Engineer: The target is TusB, a sulfurtransferase complex subunit from Alteromonadaceae, and the binder is an antibody Fv. Residues are numbered sequentially along each chain.
Target sequence: MIVNITQSHLAPSQLAFLQLLNEDDIIIFRADGVYAYAELIKSLSKPNSLTLKEDCLARGINGAHSVTMSELIKLQQTHQQWITL
Starting heavy and light chains: VH: DVQLQESGPSLVKPSQTLSLTCSVTGDSGKSVIWSWIRKFPGNRLEYMGYVLIDDINNYNPSLKSRISITRDTSKNQYYLDLNSVTTEDTATYYCANRNLEYWGQGTLVTVSA VL: DIVLTQSPATLSVTPGNSVSLSCRASQSINDMLHWYQQKSHESPRLLIKYANILESGIPSRFSGSGSGTDFTLSINSVETEDFGMYFCQQAYNAPLTFGGGTKLEIK

This is the structural model for those sequences.
């Protein structure tokens, strides 16, 4: 499953949801969600967290683990379940 | 707990391709981001890159087109290929997870004529 | 690439004393810095993540501090099992980079 985070902050219920994800689930921080990445990654135990490179660049945010838009499109073609928070 | 083990030849000749396998055991193998790191003589560590899924990779620019990191999810194995090696590629090679929390034992690869 | 400069290169200490190891980044990396220990013939072991968060299972005598460009790993009352190499690593920007290491040895 791929989970998109598009908000700069998340409600407690949304944070609890992220902790319940399987370890093979992919979390993509995109749009304004890239602002949430730095704080959430410290407490988030899920190993497959990535930022969207284009959205980071547009906001002056650096990310060590990122995907491009073309790579995200490849992920969409191989994952049938998508949700956005 | 997650366990990682590197395997492959310990000696490679210059100009050949260095090929290593990382085997992951000890959990469900659910992580989809796996990294390769090497440690040169003299204690210098270099992050080589990672594989995500379906041939999505991120490589250290210092390695450019020489490096390929691939996976076989059915075997829970991850592979490093480094082309056109020189003696400067002599190092201990490690596989690790995304956050470099779990590391393999490391395997010394010597590149020598 | 972000350069991490560790100092001193070698630190000699008598067990029971406290030490501090320095890591300096070539640009601000906020708190995106990790510390590793590597003993002879072992793999690196994560000690501290995000500058000051102690990894589970690491003794409380280890602590980290700093942000921006200047970071410190502190070991309170060094024990004999603490001797070895210590590396810092930045997770701020690709490619990930490591410091040159500090060797902690018995005085």
């Amino acid at each position: 499953m791929i989970v998109n985070i598009t908000q700069s902050h998340l409600a407690p219920s949304q944070l609890a949801f992220l902790q319940l994800l399987n370890e093979d689930d992919i979390i993509i921080f995109r749009a304004d969600g890239v602002y949430a990445y730095a704080e959430l990654i410290k407490s988030l135990s899920k190993p497959n967290s990535l930022t969207l490179k284009e959205d980071c660049l547009a906001r002056g945010i650096n990310g060590a683990h990122s995907v491009t838009m073309s790579e995200l499109i490849k992920l969409q073609q191989t994952h049938q379940q998508w949700i956005t928070l | 707990d997650v366990q990682l083990q590197e395997s492959g030849p310990s000696l490679v000749k210059p100009s050949q391709t260095l090929s290593l396998t990382c085997s992951v055991t000890g959990d469900s193998g659910k992580s989809v981001i796996w990294s390769w790191i090497r440690k040169f003589p003299g204690n210098r560590l270099e992050y080589m890159g990672y594989v995500l899924i379906d041939d999505i990779n991120n490589y250290n620019p210092s390695l450019k087109s020489r490096i390929s990191i691939t996976r076989d999810t059915s075997k829970n194995q991850y592979y490093l290929d480094l082309n056109s090696v020189t003696t400067e590629d002599t190092a201990t090679y490690y596989c690790a997870n995304r956050n470099l929390e779990y590391w393999g034992q490391g395997t010394l690869v010597t590149v020598s004529a | 690439d972000i350069v991490l400069t560790q100092s001193p290169a070698t630190l000699s200490v008598t067990p029971g004393n406290s030490v501090s190891l320095s890591c300096r980044a070539s640009q601000s990396i906020n708190d995106m810095l990790h510390w590793y220990q590597q003993k002879s013939h072992e793999s690196p072991r994560l000690l501290i993540k995000y500058a000051n968060i102690l990894e589970s299972g690491i003794p409380s005598r280890f602590s980290g501090s700093g942000s921006g460009t200047d970071f410190t790993l502190s070991i309170n009352s060094v024990e004999t099992e603490d001797f070895g190499m210590y590396f810092c690593q930045q997770a701020y920007n690709a490619p990930l980079t490591f410091g040159g290491g500090t060797k902690l040895e018995i005085k």
Every structure and effect discussed here is what a structure prediction model expects, not a measurement, and real binding may differ.

Trial 1 makes three heavy-chain replacements: Ser31 to Tyr, Asp54 to Phe and Ile56 to Lys. Ser31 only grazes the target's Pro47 and Asn48, Asp54 has no steady contact, and Ile56 lies against the target's Glu71, Lys74 and Leu75. I'm worried this set might wreck binding. Should I be?

Analyst: Yes, binding is predicted to worsen by a large margin, so the starting design remains the parent. The model can't place the variant reliably, so there are no new contacts to read. Lysine's charge may sit poorly beside the target's Lys74 and Leu75, but the three replacements can't be separated.

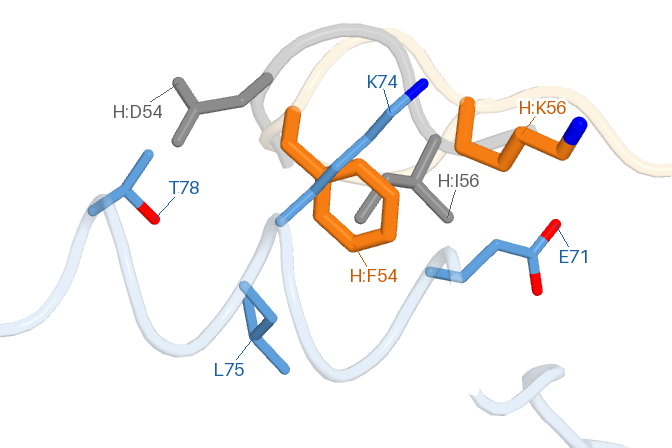
Heavy Ile56 to Lys and Asp54 to Phe, with old side chains in gray, new ones in orange, and the target's Glu71, Lys74, Leu75 and Thr78 in blue. Each close-up shows one of several predicted models, with close polar atoms joined by dashes; the text goes by what most predictions agree on, which may be fewer bonds.

Engineer: Trial 2 has heavy Ser31 to Tyr again, heavy Ile56 to Leu, and light Tyr50 to Gly. Light Tyr50 rests on the target's Ile41 and Lys42; the two heavy residues have the contacts just described. Is this variant predicted to retain less affinity for the target than the parent?

Analyst: Yes, it is predicted to retain far less, and the parent is unchanged. Again the model settles on no dependable placement. Glycine has no side chain to cover Ile41 and Lys42, which may contribute, though the trial doesn't isolate it.

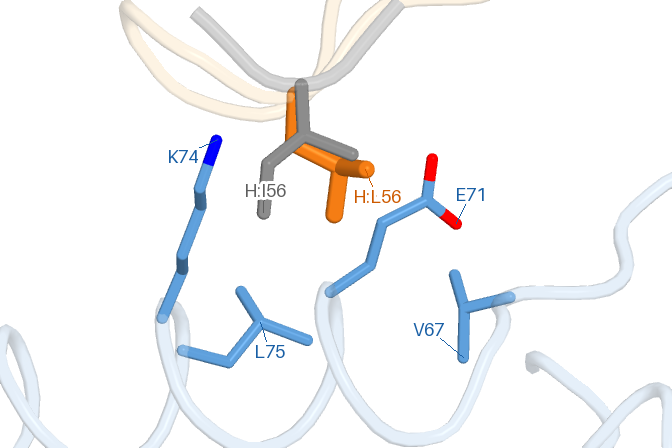
Heavy Ile56 to Leu, beside the target's Val67, Glu71, Lys74 and Leu75.

Engineer: Trial 3 stays in the light chain: Met32 to Phe and Leu96 to Ile. Met32 has no steady target contact, and Leu96 just brushes the target's Ala64 and His65. Would swapping the parent for this variant improve our hit?

Analyst: Yes, a predicted improvement, and this variant becomes the parent. Phe32 now lies against the target's Tyr37 and Ala38, Ile96 sits firmly on Ala64, and light Tyr92 gains a backbone-to-backbone hydrogen bond with Gly63. An aromatic ring beside Tyr37 is a plausible source of the gain, but the two replacements came together.

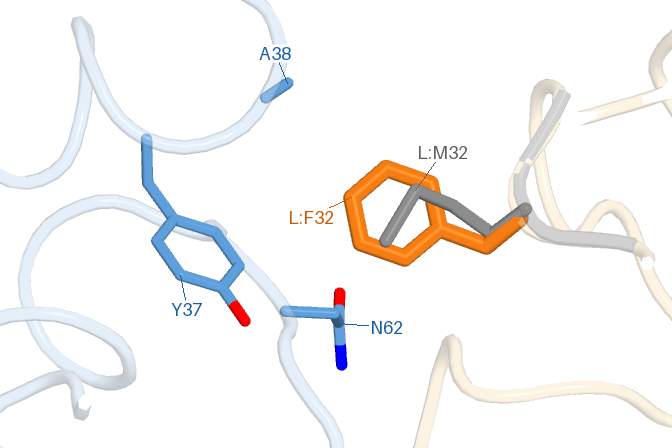
Light Met32 to Phe, beside the target's Tyr37, Ala38 and Asn62.

Engineer: Trial 4 combines heavy Ser31 to Tyr, Ile33 to Met and Ile53 to His with light Ala91 to Met. Ser31 grazes the target's Glu23 and Asn48, Ile33 covers Asn48 and Leu50, Ile53 lightly meets Leu75, and light Ala91 shares a backbone-to-backbone hydrogen bond with Ala64. After these replacements, how well is this binder expected to bind?

Analyst: Probably far less well than before, so the parent stays. Tyr31 reaches the target's Pro47, Met33 keeps only Leu50, His53 still just touches Leu75, and light Met91 trades its hydrogen bond for contact with Ala64 and His65. Heavy Val32 loses Asp24 and Ile26, and heavy Arg98 loses its packing on Ser49. The bulk of Tyr31 may disturb its neighbors, but that is only an inference.

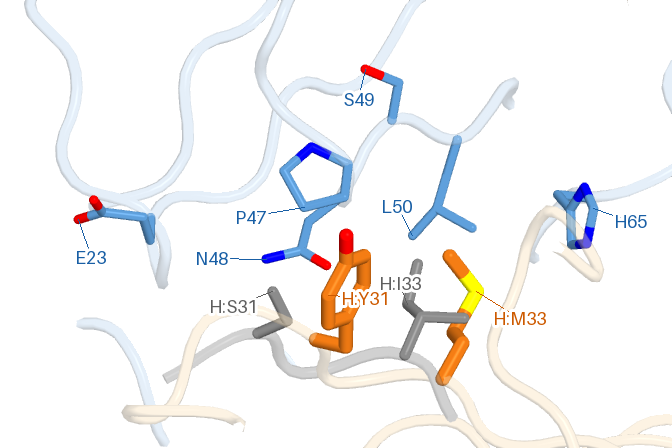
Heavy Ile33 to Met and Ser31 to Tyr, beside the target's Glu23, Pro47, Asn48, Ser49, Leu50 and His65.

Engineer: Trial 5 covers heavy Leu52 to His and Arg98 to Ile, plus light Tyr92 to Thr and Asn93 to Arg. Leu52 lies on the target's Leu50 and Leu75. Arg98 hydrogen-bonds to Tyr37 and the backbone of Ser49, and contacts His65. Light Tyr92 and Asn93 both hydrogen-bond to Asn62. Is the variant worth synthesizing if my goal is a stronger predicted binder?

Analyst: No, it probably binds much worse, and the parent carries on. No trustworthy placement emerges. Isoleucine can't replace Arg98's side-chain hydrogen bonds, which may be part of the problem, but four changes are mixed here.

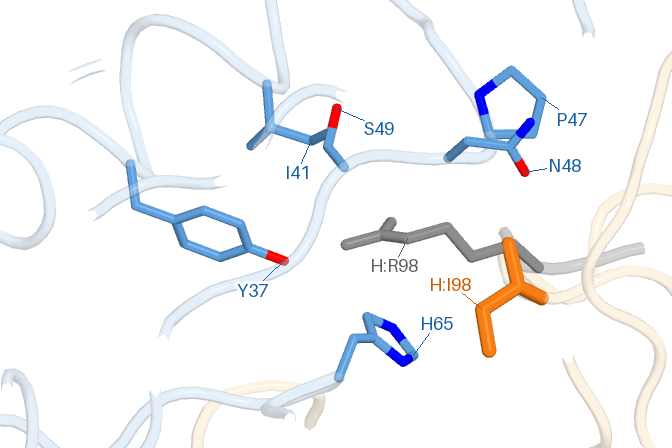
Heavy Arg98 to Ile, beside the target's Tyr37, Ile41, Pro47, Asn48, Ser49 and His65.

Engineer: Trial 6 replaces heavy Ser31 with Gly and Arg98 with Gln, along with light Asp31 to Glu and Ala91 to Ser. The heavy residues and light Ala91 touch what they did before, and light Asp31 forms a salt bridge with the target's Lys42. I'm worried these replacements might wreck binding. Should I be?

Analyst: No, they are predicted to enhance it, and the variant becomes the parent. Gln98 keeps a hydrogen bond to Ser49's backbone and covers Asn48 and His65. Light Glu31 keeps the salt bridge and adds packing on Lys42, Ser91 keeps its backbone bond, and Gly31 merely skims Glu23 and Asp24. Some other heavy-chain contacts disappear, so the contacts don't fully explain the gain; glutamate's negative charge does suit Lys42.

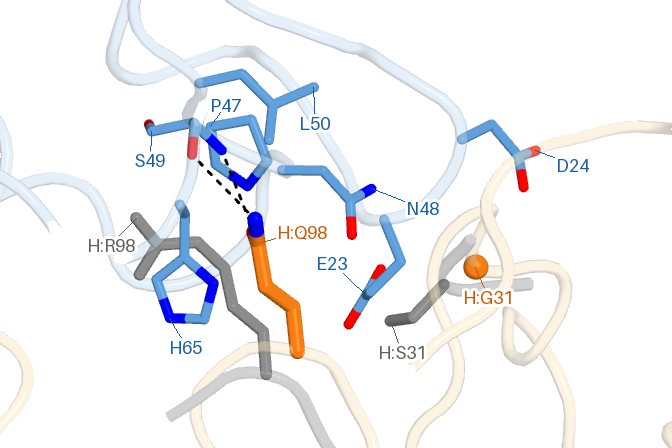
Heavy Arg98 to Gln and Ser31 to Gly, beside the target's Glu23, Asp24, Pro47, Asn48, Ser49, Leu50 and His65.

Engineer: Trial 7 pairs heavy Lys30 to Asn with light Ile53 to Glu. Lys30 lies along the target's Asp24, and light Ile53 covers Lys42. Is this variant predicted to retain less affinity than the parent?

Analyst: Yes, much less is predicted to remain, so the parent holds. Asn30 has only slight contact with Glu23 and Asp24, and light Glu53 only slight contact with Lys42. Light Asn93 also loses its hydrogen bond to Asn62. Losing lysine's positive charge beside acidic residues may hurt, though light Glu53 could share the blame.

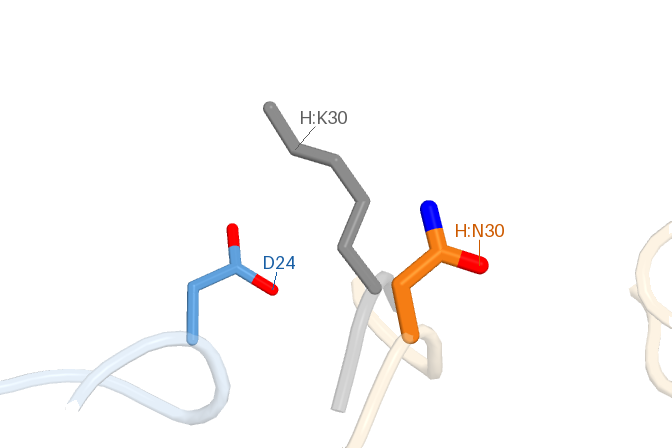
Heavy Lys30 to Asn, beside the target's Asp24.

Engineer: Trial 8 is all heavy chain: Lys30 to Tyr, Val32 to Leu, Leu52 to Ala and Asp55 to Tyr. Lys30 is on the target's Asp24, Val32 covers Asp24, Ile26 and Asn48, Leu52 meets Leu75, and Asp55 skims Lys74. Would swapping the parent for this variant improve our hit?

Analyst: No, a large predicted setback, and the parent is kept. Tyr55 gains packing on Lys74 and a hydrogen bond to Thr78, and Leu32 holds Val32's patch. But Tyr30 has only glancing contact with Glu23 and Asp24, and Ala52 touches nothing steadily. Alanine is probably too small to replace Leu52 against Leu75, though the trial can't assign the loss.

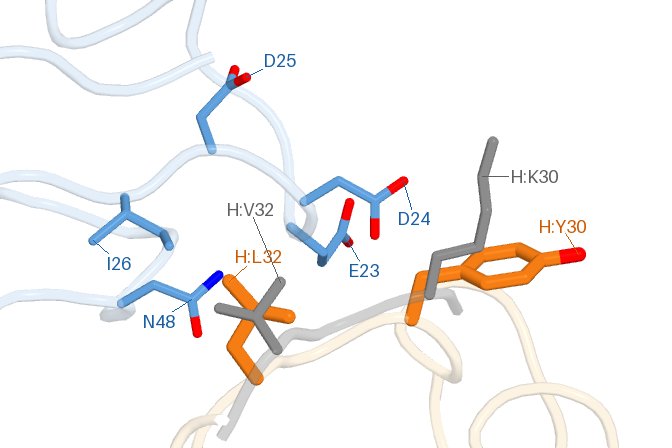
Heavy Val32 to Leu and Lys30 to Tyr, beside the target's Glu23, Asp24, Asp25, Ile26 and Asn48.

Engineer: Trial 9 has heavy Val32 to Ala, light Asn93 to Ala and light Ile96 to Leu. Val32's patch is as just described, light Asn93 hydrogen-bonds to the target's Asn62, and light Ile96 rests on Ala64. After these replacements, how well is this binder expected to bind?

Analyst: Probably less well than before, so the parent stays. Ala32 only grazes Glu23 and Asn48, light Ala93 skims Ala64, and Leu96 has weak contact with Ala64 and His65. Light Ser91 and Tyr92 also lose their backbone bonds to Ala64 and Gly63. That looser light-chain contact may matter, but no single replacement can be blamed.

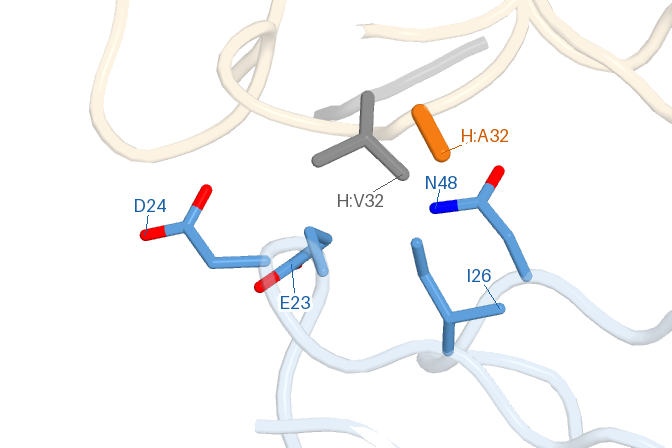
Heavy Val32 to Ala, beside the target's Glu23, Asp24, Ile26 and Asn48.

Engineer: Trial 10 makes heavy Ile33 to Met and Gln98 to Asn, with light Phe32 to Tyr and Ser91 to Ala. Ile33 covers the target's Asn48 and Leu50. Gln98 contacts Asn48 and His65 and bonds to Ser49's backbone. Light Phe32 lies on Tyr37, Ala38 and Ile41, and Ser91 bonds to Ala64 through its backbone. Is it worth synthesizing if I want a stronger predicted binder?

Analyst: No, it probably binds much worse, and the parent remains. Met33 keeps only Leu50. Asn98 bonds to Asn48 and, through its backbone, to His65, but loses Ser49. Light Tyr32 drops Ile41, while Ala91 keeps its bond. Asparagine is shorter than glutamine, which may explain the lost Ser49 contact, if not the whole result.

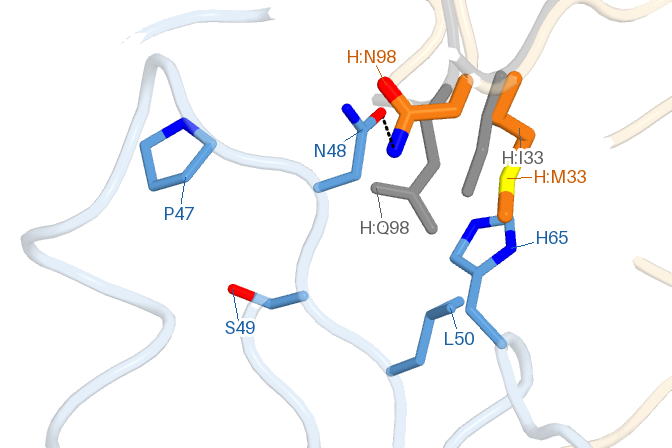
Heavy Gln98 to Asn and Ile33 to Met, beside the target's Pro47, Asn48, Ser49, Leu50 and His65.

Engineer: Trial 11 takes heavy Ser28 to Asn, light Ile53 to Leu and light Tyr92 to Gln. Ser28 brushes the target's Glu23, light Ile53 covers Lys42, and light Tyr92 packs against and hydrogen-bonds to Asn62, with a backbone bond to Gly63. I'm worried this might wreck binding. Should I be?

Analyst: Yes, binding is predicted to worsen, and the parent stands. Asn28 sits more firmly on Glu23, and light Leu53 still covers Lys42. Gln92 keeps its packing and backbone bond, but the hydrogen bonds from light positions 92 and 93 to Asn62 vanish. Their loss may contribute; the contacts don't settle it.

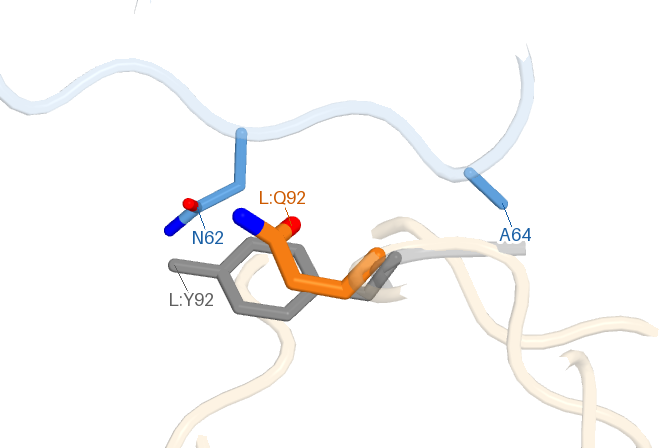
Light Tyr92 to Gln, beside the target's Asn62 and Ala64.

Engineer: Trial 12 swaps heavy Ile33 to Leu, and light Ile53 to Tyr, Ser91 to Thr and Tyr92 to Ile. All four start from the parent contacts already described. Is this variant predicted to retain less affinity than the parent?

Analyst: Yes, it is predicted to retain less, so the parent is unchanged. Leu33 only grazes Asn48, Leu50 and His65. Light Tyr53 still covers Lys42, Thr91 keeps its backbone bond, and Ile92 packs on Asn62 with backbone bonds to Gly63 and Ala64. Nonpolar Ile92 can't make the tyrosine's side-chain hydrogen bond, one possible reason among several.

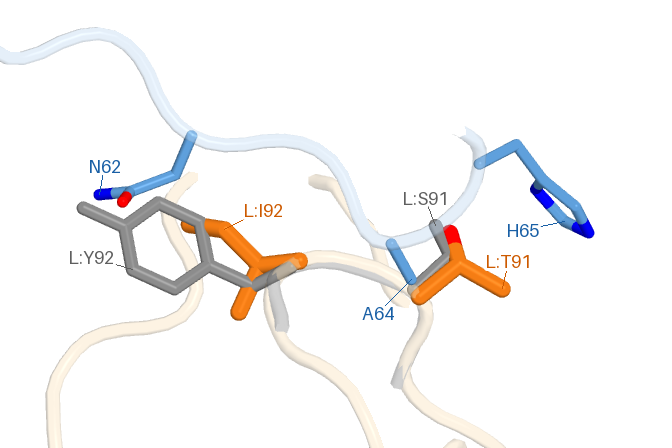
Light Tyr92 to Ile and Ser91 to Thr, beside the target's Asn62, Ala64 and His65.

Engineer: Trial 13 returns to the heavy chain: Gly31 to Asn, Val32 to Ala and Asp54 to Ala. Gly31 skims the target's Glu23 and Asp24, Val32 covers Asp24, Ile26 and Asn48, and Asp54 just reaches Thr78. Would swapping the parent for this variant improve our hit?

Analyst: Yes, a predicted improvement, and it becomes the parent. Asn31 packs on Asp24 and Ile26 and bonds to Asp24 through its backbone, while its side chain bonds to Asp24's backbone. Ala32 has only light contact, but Ala54 settles on Lys74 and Leu75. Lys30 and Ile33 gain backbone bonds to Asp24 and Asn48. Asparagine's polar side chain, which glycine lacks, plausibly helps, but the credit can't be divided.

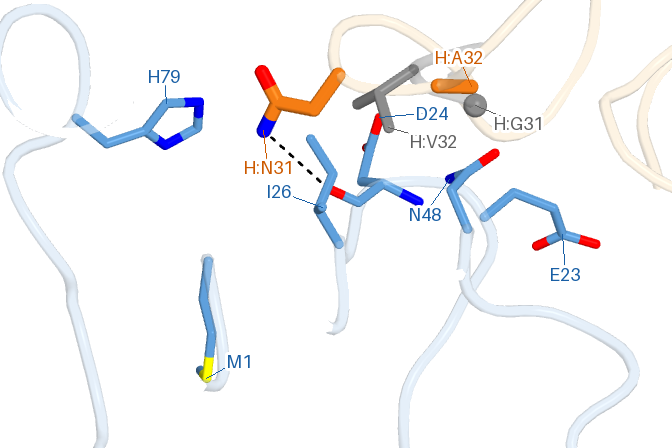
Heavy Gly31 to Asn and Val32 to Ala, with the old binder laid onto the new pose, beside the target's Met1, Glu23, Asp24, Ile26, Asn48 and His79.

Engineer: Trial 14 joins heavy Leu52 to Ile and Tyr102 to Arg with light Tyr50 to Leu. Leu52 lies on the target's Leu75, Tyr102 has no steady contact, and light Tyr50 covers Ile41 and Lys42. After these replacements, how well is this binder expected to bind?

Analyst: Probably about as well as before, so the parent is retained. Arg102 forms a salt bridge with Glu23, as opposite charges allow, and light Leu50 covers the same pair as tyrosine did. Ile52, however, only skims Leu50, Val67 and Leu75, and heavy Ala54 loses Leu75. Gains and losses may offset.

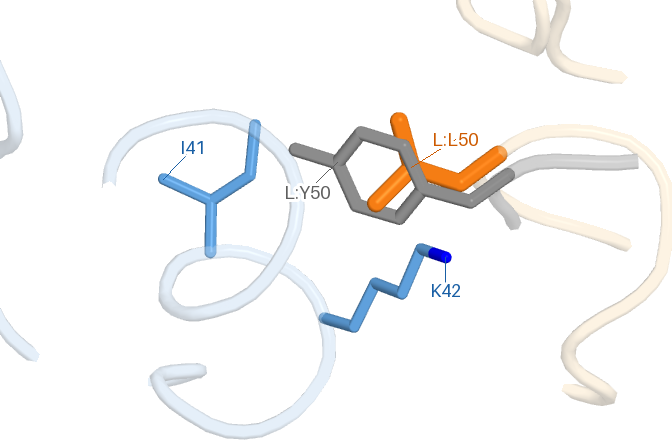
Light Tyr50 to Leu, beside the target's Ile41 and Lys42.

Engineer: Trial 15 uses heavy Ser28 to Gly, and light Glu31 to Asp, Tyr92 to Asn and Asn93 to Asp. Ser28 grazes the target's Glu23, light Glu31 packs on and salt-bridges Lys42, and light Tyr92 and Asn93 hydrogen-bond to Asn62. Is it worth synthesizing if I want a stronger predicted binder?

Analyst: Probably not; predicted binding looks unchanged, and the parent stays. Gly28 skims Asp24. Light Asp31 keeps the salt bridge, Asn92 keeps its packing and the backbone bond to Gly63, and Asp93 only brushes Asn62 and Ala64. Aspartate's retained negative charge may help hold the Lys42 contact.

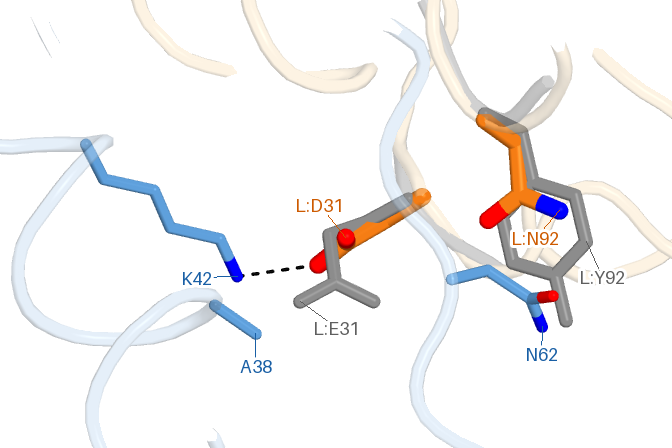
Light Tyr92 to Asn and Glu31 to Asp, beside the target's Ala38, Lys42 and Asn62.

Engineer: Which design is best overall?

Analyst: The variant from trial 13, predicted to bind far better than the starting design. It carries heavy Asn31, Ala32, Ala54 and Gln98, and light Glu31, Phe32, Ser91 and Ile96.
Best design, heavy and light chains: VH: DVQLQESGPSLVKPSQTLSLTCSVTGDSGKNAIWSWIRKFPGNRLEYMGYVLIADINNYNPSLKSRISITRDTSKNQYYLDLNSVTTEDTATYYCANQNLEYWGQGTLVTVSA VL: DIVLTQSPATLSVTPGNSVSLSCRASQSINEFLHWYQQKSHESPRLLIKYANILESGIPSRFSGSGSGTDFTLSINSVETEDFGMYFCQQSYNAPITFGGGTKLEIK

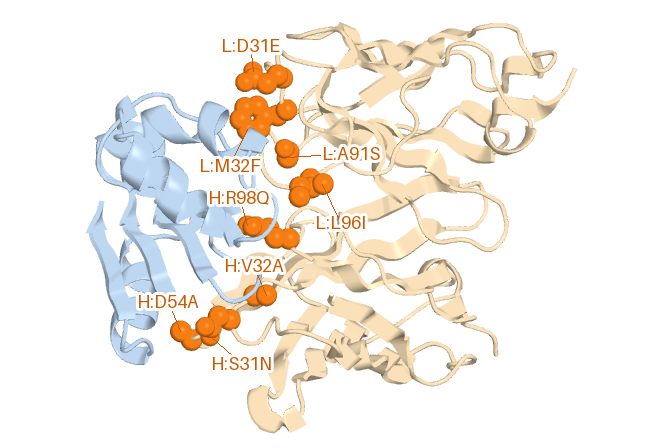
The whole complex, with the target in pale blue, the binder in pale orange, and side chains that differ from the start as orange spheres.

Engineer: What does this target want from a binder?

Analyst: On the heavy chain, the predictions favor Lys30 and a small polar Asn31 near the target's acidic Glu23 and Asp24. Tyr31 appears only in variants predicted to be far worse, though always in company. Ile33, Leu52 and Ile56 supply greasy contact around Leu50 and Leu75. Avoid trading them for polar, charged or much smaller side chains; even Met or Leu at 33, and Leu at 56, appear only in losing sets. Isoleucine at 52 seems tolerated. At 98, glutamine is favored, with asparagine and isoleucine both in losing combinations.

On the light chain, position 31 wants a negative charge for Lys42, and either acid serves. Phe32 suits Tyr37 and Ala38. Position 50 needs a side chain that covers Ile41 and Lys42: tyrosine or leucine, not glycine. Ile53 looks the safest choice over Lys42. Ser91, Tyr92, Asn93 and Ile96 hold the stretch from Asn62 to Ala64, though asparagine at 92 and aspartate at 93 are tolerated together. Most replacements were tested in groups, so these are leanings in the predictions, not rules.